Engineer: A tryptophan on a strand of the bacterial growth inhibitor PemK lies among the largely nonpolar residues of the site our nanobody faces.

The target sequence is: MGSCEVWDVVRLPFPYTNRPVHQYRPALVLAINNGTGSPRLLWVLMVTSAENRGWPGDVEIADLAGVGLPVASVVRSAKIATVEMDMAERIGRLAMPDRRRVIDAVRDRLSVAGICND

The starting nanobody is: QVQLQESGGGLVQPGGSLRLSCAASGFTFGISIMSWVRQAPGEGREWVSSIFSQIGLTWYADSVKGRFTIARDNVKNTLYLLMDSLKSDDTAVYYCAKAVFLGGDERSHYWGQGTQVTVSS

Here is the predicted structure of the unmutated complex.
């Protein structure tokens, strides 16, 4: 299990590069693969500064202190990634009211527009 | 390779119940998002229900809400649709689907062969 649970906010180390300004990326854990395989995998939604808001499904985080983020931030429900659990460092945990808004945004992304267009 | 096989359809009277099953293989079932979709004769496909159990999300089309229940068994790698209070409008082929729906990086939507549900008196 390591140190991550669903609803944790983690930071992901940026892959090695000569560009130092993007060393870490925050993300919200939505799912954990608890299978017997290695490596352990996380499904995450990317988190970004609220000054970058404007994507459909952005959810502003109301309780910044609980998530370990220094600036107003949004959960970007449109930007999901799969990452290795060993790459993630927990920095906080999303509060219940914010979780509900994220669940609603994920449900909207699960709307089946592409499945049923035929 | 992803494989989905539906079963459990049949002929049932209005007000009756059925349980559909979908046996799944070829992917990580426990973190996948799964759906039921149906198609009535001469109609387009209609989304019925989806499940994303790791965040506690199940959801339903308005036409089936309160009557149908989606469930999954991660040990058996099986998706279920429990259908109660069936009506003639529920007559359709029901498909199990593995949907890629989040983000812009969709890979594929995989479908089973379908199982026929017929509701008639």
């Amino acid at each position: 299990m390591g140190s991550c649970e669903v609803w944790d906010v983690v930071r992901l180390p940026f892959p090695y590069t000569n560009r130092p300004v993007h060393q870490y990326r925050p993300a919200l854990v939505l799912a954990i693969n608890n299978g017997t395989g290695s490596p352990r995998l996380l499904w995450v939604l990317m988190v970004t500064s609220a000054e970058n808001r404007g994507w459909p499904g952005d959810v502003e985080i109301a309780d910044l202190a609980g998530v370990g983020l220094p600036v107003a931030s949004v959960v970007r429900s449109a930007k999901i990634a799969t990452v290795e659990m060993d790459m993630a460092e927990r920095i906080g945990r999303l509060a219940m009211p914010d979780r509900r808004r994220v669940i609603d945004a994920v449900r909207d992304r699960l709307s089946v527009a592409g499945i049923c267009n035929d | 390779q992803v494989q989905l096989q539906e079963s459990g359809g049949g002929l049932v009277q209005p007000g009756g119940s059925l349980r559909l099953s979908c046996a799944a293989s070829g992917f990580t079932f426990g973190i996948s998002i799964m759906s039921w979709v149906r198609q009535a004769p001469g109609e387009g496909r209609e989304w019925v229900s989806s499940i994303f159990s790791q965040i506690g999300l199940t959801w339903y089309a308005d036409s089936v809400k309160g009557r149908f229940t989606i469930a999954r068994d991660n040990v058996k790698n099986t998706l279920y649709l429990l259908m109660d209070s069936l009506k003639s409008d529920d007559t359709a082929v029901y498909y199990c689907a593995k949907a890629v729906f989040l983000g812009g990086d969709e890979r594929s939507h995989y479908w089973g062969q379908g199982t026929q549900v017929t509701v008639s008196s």

How do they meet?

Analyst: Every structure and binding effect here is computed, and none is measured in a laboratory. Numbering runs sequentially along each chain, with no antibody scheme. The binder's CDR2 covers that tryptophan, W43, along with target L30, A31 and the helix bearing V106 and R107. CDR1 reaches target N33, W43 and L110, while CDR3 and the framework lie along the target's C-terminal stretch.

Engineer: The start is our current lead. What happens with Q54→V in CDR2 and F101→Y in CDR3?

Analyst: Binder Q54 rests against target A31 and hydrogen-bonds to the backbone of target I32, while F101 meets target L110. This candidate is predicted to bind worse, and has no reliable pose. Valine's side chain cannot make that hydrogen bond, but either mutation could be responsible.

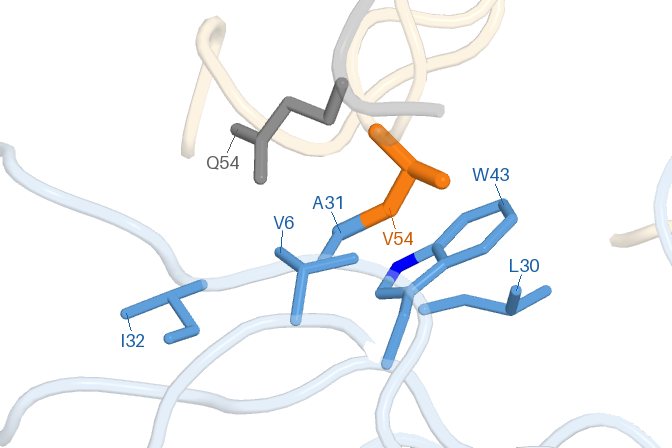
Q54→V near target A31 and I32, with the old side chain gray, the new one orange and target residues blue. The close-ups each come from a single predicted structure, whose polar contacts are dashed; the text counts only contacts that most of the models share.

Engineer: What about F101→Y with I31→V in CDR1?

Analyst: Binder I31 leans on target N33, and F101 on target L110. The predicted effect is negative, again without a dependable pose. Tyrosine is common to both candidates, which raises suspicion without isolating it.

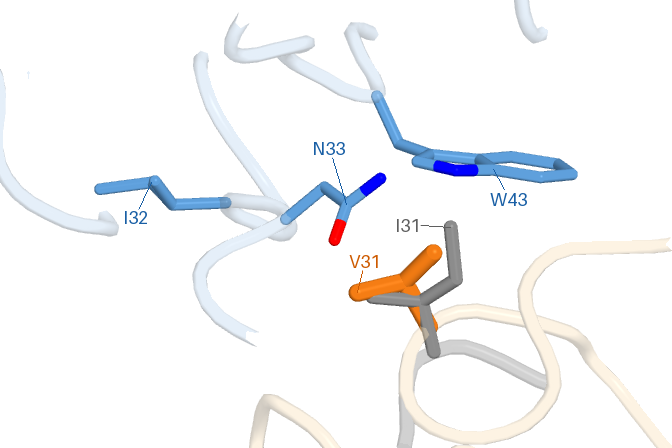
I31→V beside target I32, N33 and W43.

Engineer: And I55→F alone?

Analyst: This CDR2 isoleucine nestles among target W7, L30 and V106. The mutation is predicted to be damaging. The new contacts are uncertain, but a rigid ring may be too bulky for that nonpolar patch.

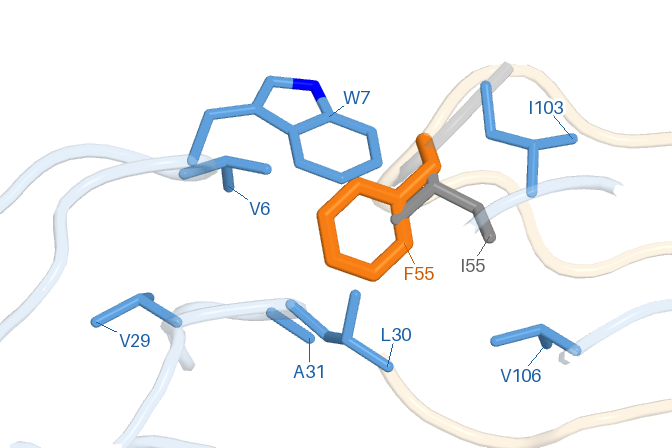
I55→F laid onto the earlier design's pose, near target W7, L30 and V106.

Engineer: How does I31→E fare with L102→R?

Analyst: Binder I31 contacts target N33, and L102 in CDR3 grazes target I80. The pair is predicted to be deleterious, with no trustworthy placement. Charges may be costly to strip of water near this surface, though neither is isolated.

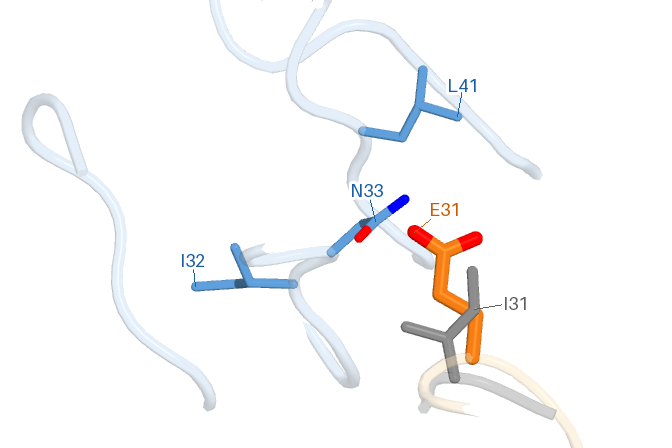
I31→E laid onto the earlier design's pose, near target I32, N33 and L41.

Engineer: Suppose CDR3 takes F101→L and L102→W.

Analyst: The originals lie against target L110 and at the edge of target I80, respectively. The change is predicted to be neutral, so the current lead stays. The new leucine meets target W43, and the tryptophan covers target A78 and L110. One set of nonpolar contacts probably substitutes for another.

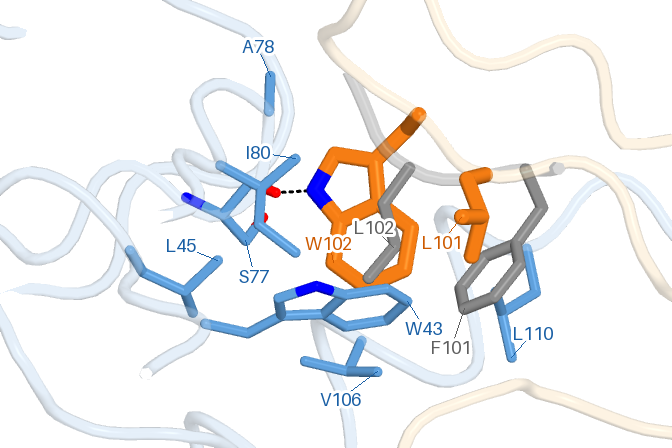
F101→L and L102→W with target W43, A78 and L110.

Engineer: What does F52→Y do?

Analyst: Binder F52, in CDR2, sits among target L30, A31, W43 and V106. The candidate is predicted to bind worse. No pose is convincing, but the only addition is a hydroxyl, which may lack a partner in those greasy surroundings.

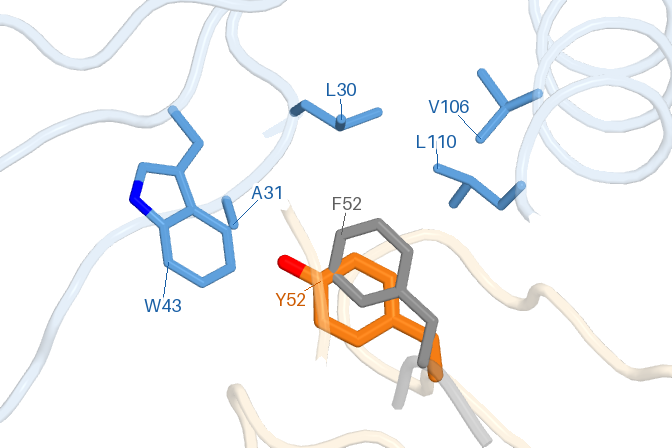
F52→Y among target L30, A31, W43 and V106.

Engineer: And I31→V together with F101→R?

Analyst: The old side chains touch target N33 and L110, respectively. This pair is predicted to be tolerated, without displacing the current lead. Valine contacts target I32 and N33, while arginine finds no lasting partner. Binder T28 gains hydrogen bonds to target N33 and the G35 backbone, and the binder's T58 backbone bonds to target R107, but binder I33 leaves target W43. Since the same valine fares worse with tyrosine, position 101 seems to accept arginine more readily.

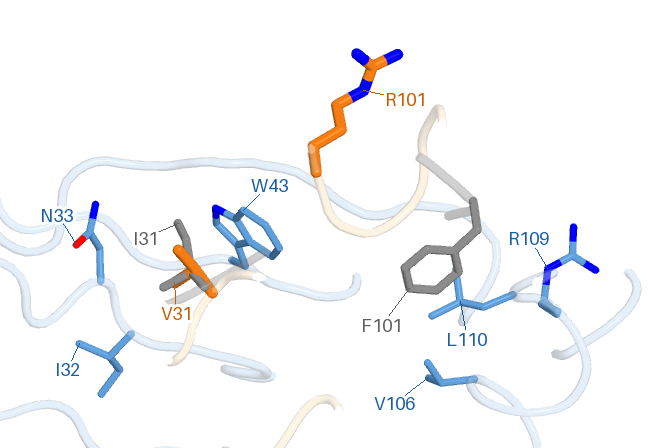
I31→V and F101→R with target I32, N33 and L110.

Engineer: What about Q54→M and W59→Q, both in CDR2?

Analyst: Binder Q54 touches target A31 and bonds to the I32 backbone, while binder W59 lies across target R107 and L110. The predicted effect is negative, and the pose is unresolved. Losing either the amide or the broad ring could explain it.

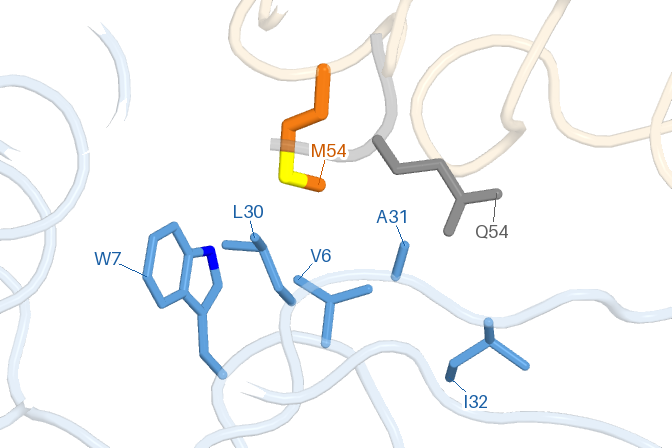
Q54→M near target L30, A31 and I32.

Engineer: Does L57→I make a difference?

Analyst: This CDR2 leucine rests on target R107. The mutation is predicted to be advantageous, and the candidate becomes the current lead. Isoleucine reaches target I103 and V106 as well as R107, so branching nearer the backbone seems to suit this helix face. Elsewhere, binder I31 gains target L41, binder S50 gains target V112, and binder W59 hydrogen-bonds to the target's R107 backbone.

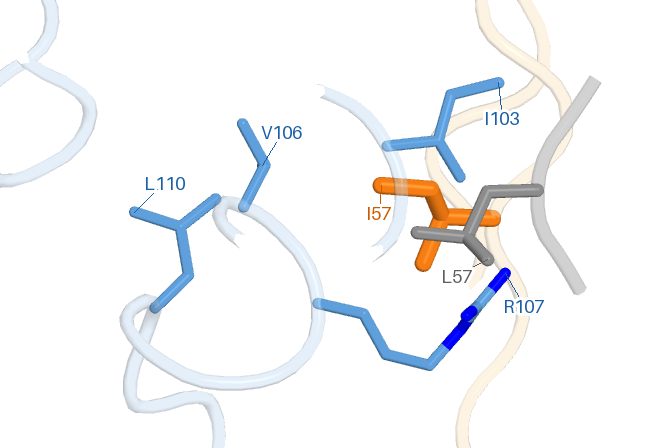
L57→I against target I103, V106 and R107.

Engineer: With I57 carried forward, what about R107→Q and H109→Q in the binder's CDR3?

Analyst: The binder's own R107 skims target N117 and D118, and its H109 contacts target I115 and D118. The candidate is predicted to bind worse. Q107 only brushes target I115, while Q109 lies against it and bonds to its backbone. Removing positive charge near the acidic target D118 may outweigh that bond.

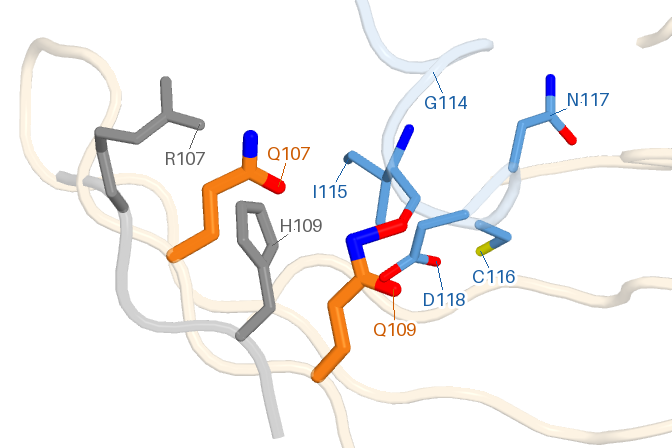
Binder R107→Q and H109→Q near target I115, N117 and D118.

Engineer: And G104→P?

Analyst: This CDR3 glycine has no consistent contact with the target. The mutation is predicted to be deleterious. Proline has none either, so contacts do not explain the result; it may restrict the loop without gaining anything here.

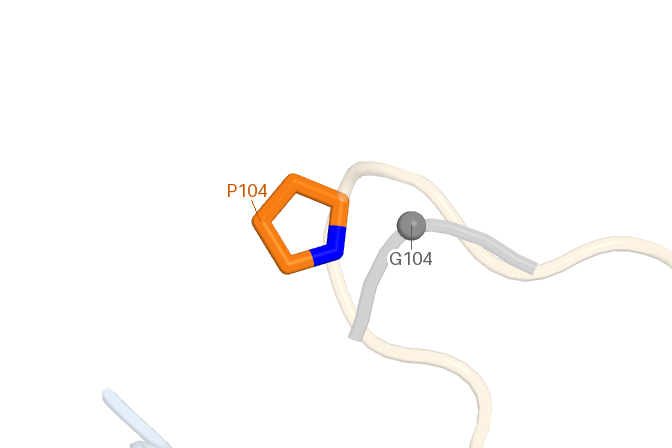
G104→P with the old binder laid onto the new pose and no target residue close enough to draw.

Engineer: How about F29→D in CDR1 with A99→T in CDR3?

Analyst: Binder F29 has no stable target partner, and A99 just reaches target I115. The pair is predicted to be beneficial, and both join the current lead. Aspartate lightly touches target N33, G35 and S38, and threonine still grazes target I115. Binder T28 loses target N33, and binder I33 loses target W43. Aspartate may suit that polar loop, but these faint contacts explain little, and neither mutation can take sole credit.

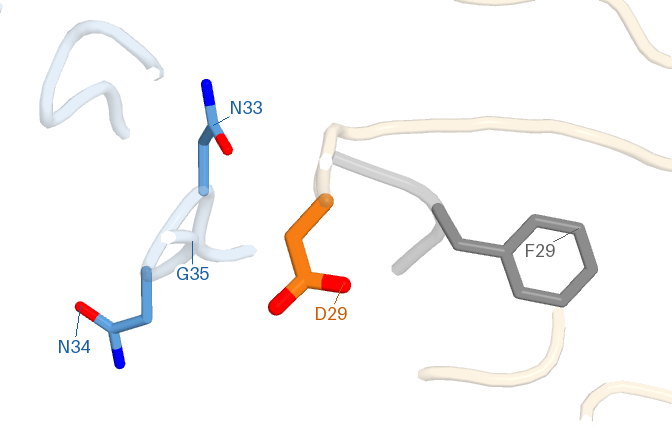
F29→D beside target N33, N34 and G35.

Engineer: On that background, what does F52→I do?

Analyst: The ring now sits against target A31 and W43. Replacing it is predicted to be severely damaging. Isoleucine keeps only W43 and the binder shifts, with its S50 and W59 leaving target V112 and its I55 leaving target W7. Phenylalanine probably helps seat the whole of CDR2.

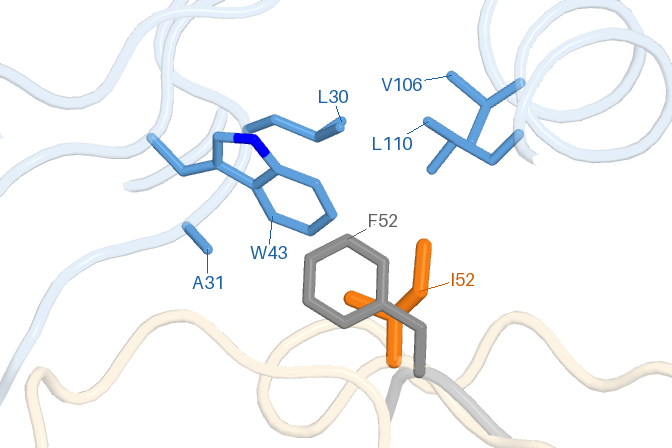
F52→I near target A31, W43 and L110.

Engineer: What of S35→W with W59→F?

Analyst: Binder S35, in CDR1, brushes target I115. Binder W59 spans target R107, L110 and V112 and bonds to the R107 backbone. This candidate is predicted to bind far worse, with no credible pose. Crowding at 35 or loss of the indole at 59 could be the cause.

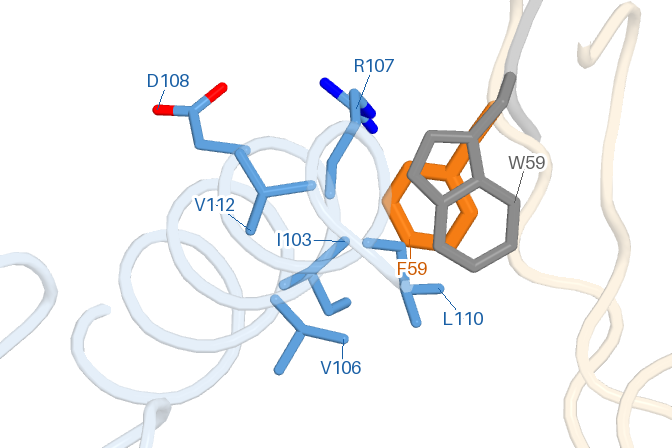
W59→F near target R107, L110 and V112.

Engineer: And I31→W?

Analyst: In the current lead, I31 touches target A31, I32, N33 and W43. The mutation is predicted to be neutral and is not kept. Tryptophan retains A31 and W43, and the binder's T58 backbone gains a hydrogen bond to target R107. There appears to be room at 31, but no reward for bulk.

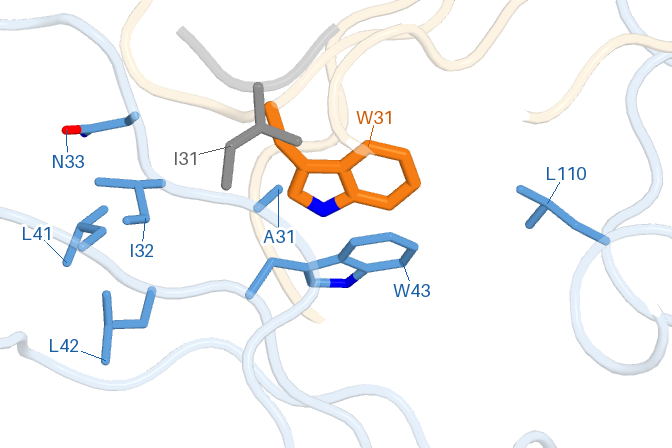
I31→W beside target A31, I32, N33 and W43.

Engineer: What about W59→F by itself?

Analyst: That replaces the ring covering target R107, L110 and V112 while leaving binder S35 alone. The predicted effect is strongly negative, so this mutation suffices for a large loss. The pose is uncertain, but phenylalanine is smaller and lacks the indole NH that can bond to the target backbone, and both differences may matter.

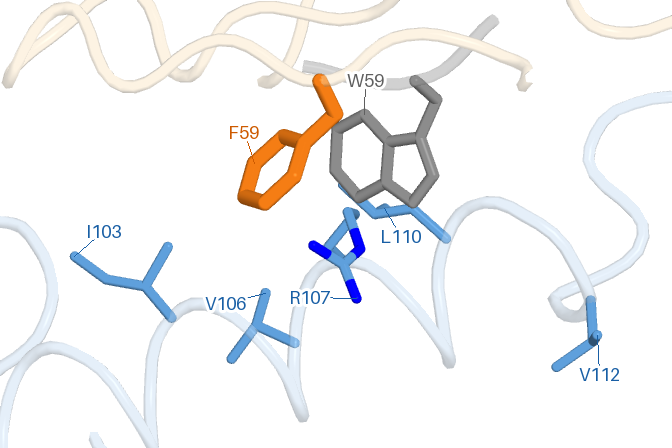
W59→F with target V106, R107, L110 and V112.

Engineer: How does Q54→L do with F101→Y?

Analyst: Binder Q54 still meets target A31 and bonds to the I32 backbone, while binder F101 now rests on target W43. The pair is predicted to be damaging. Leucine only skims target A31 and I32, tyrosine holds no persistent contact, and binder I31 loses target I32. The missing hydrogen bond is a plausible cause, though tyrosine again confounds it.

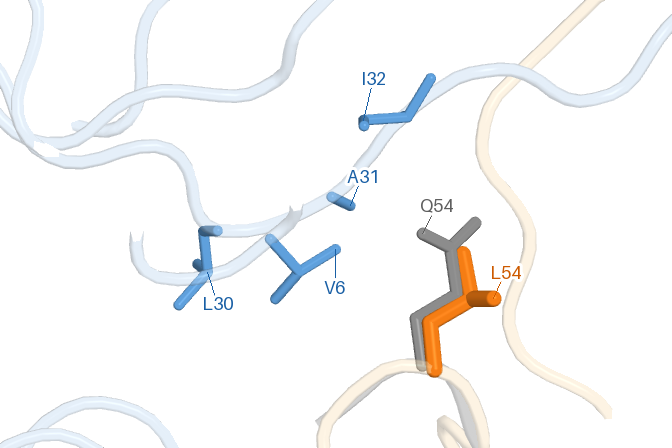
Q54→L near target A31 and I32.

Engineer: And F52→W with T58→R?

Analyst: Binder F52 contacts target A31 and W43, and T58 lightly touches target R107. The candidate is predicted to be highly deleterious. The pose moves, with tryptophan against target L30 and V106 and arginine unengaged. Binder F101 gains target L110, but binder Q54 loses its hydrogen bond, I31 leaves target I32, and S50 leaves target V112. The larger ring may unseat CDR2, although arginine could contribute.

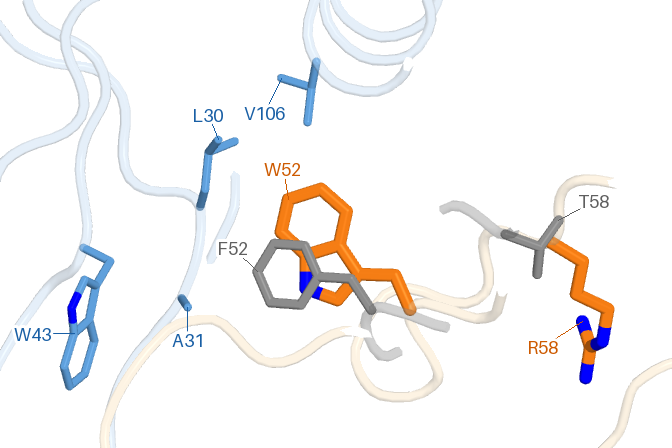
F52→W and T58→R with target L30, A31, W43 and V106.

Engineer: What happens with G103→T and G104→P together?

Analyst: In the current lead both CDR3 glycines graze target T82, and G103 also brushes target L41. This candidate is predicted to bind better and takes over as the current lead. Proline settles against target W43 and I80, while threonine skims target W43 and T82. Binder F52 gains target L110, and binder R107 bonds to the backbone of target S111. Proline alone was unfavorable, so threonine may help position it, but the background now also includes D29 and T99.

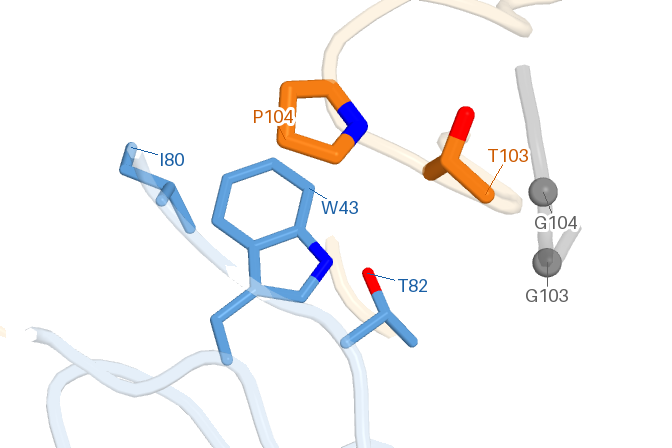
G103→T and G104→P near target W43, I80 and T82, with the old binder laid onto the new pose.

Engineer: Which design comes out best overall?

Analyst: The one carrying F29→D, L57→I, A99→T, G103→T and G104→P. It is predicted to bind far better than the start, with moderate confidence in the modelled interface.

Its sequence is: QVQLQESGGGLVQPGGSLRLSCAASGFTDGISIMSWVRQAPGEGREWVSSIFSQIGITWYADSVKGRFTIARDNVKNTLYLLMDSLKSDDTAVYYCAKTVFLTPDERSHYWGQGTQVTVSS

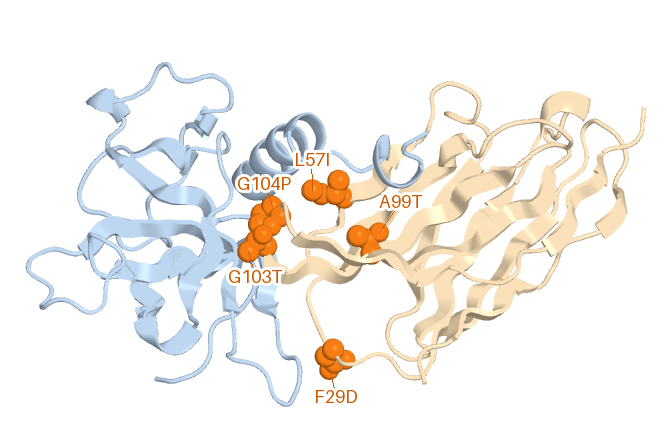
The final complex, with the target pale blue, the binder pale orange and side chains that differ from the start as orange spheres.

Engineer: So what does PemK want from a binder?

Analyst: The predictions favor a closely fitted, mostly nonpolar CDR2. That means phenylalanine at 52 against target A31, W43 and L110, isoleucine at 55 against target W7 and L30, and isoleucine at 57 along the target helix. Tryptophan at 59 supplies both a broad surface and a bond to the target's R107 backbone. Glutamine at 54 seems worth keeping for its bond to target I32, though it is never changed alone.

Around that core, binder I31 covers the target's A31 to N33 strand, and binder D29 pairs backbone to backbone with target G35. Binder W47, H109 and W111 meet target V112, A113 and I115 between them. Proline at 104 adds contact with target W43 and I80, but is favored only in the design that also has T103, D29 and T99. Binder positions 31, 101 and 102 accept some variety.

Above all, the predictions argue against shrinking the ring at 59 or replacing the one at 52. They also disfavor phenylalanine at 55 and, on the weaker evidence of paired mutations, tyrosine at 101, charges at both 31 and 102, and glutamines at both binder 107 and 109.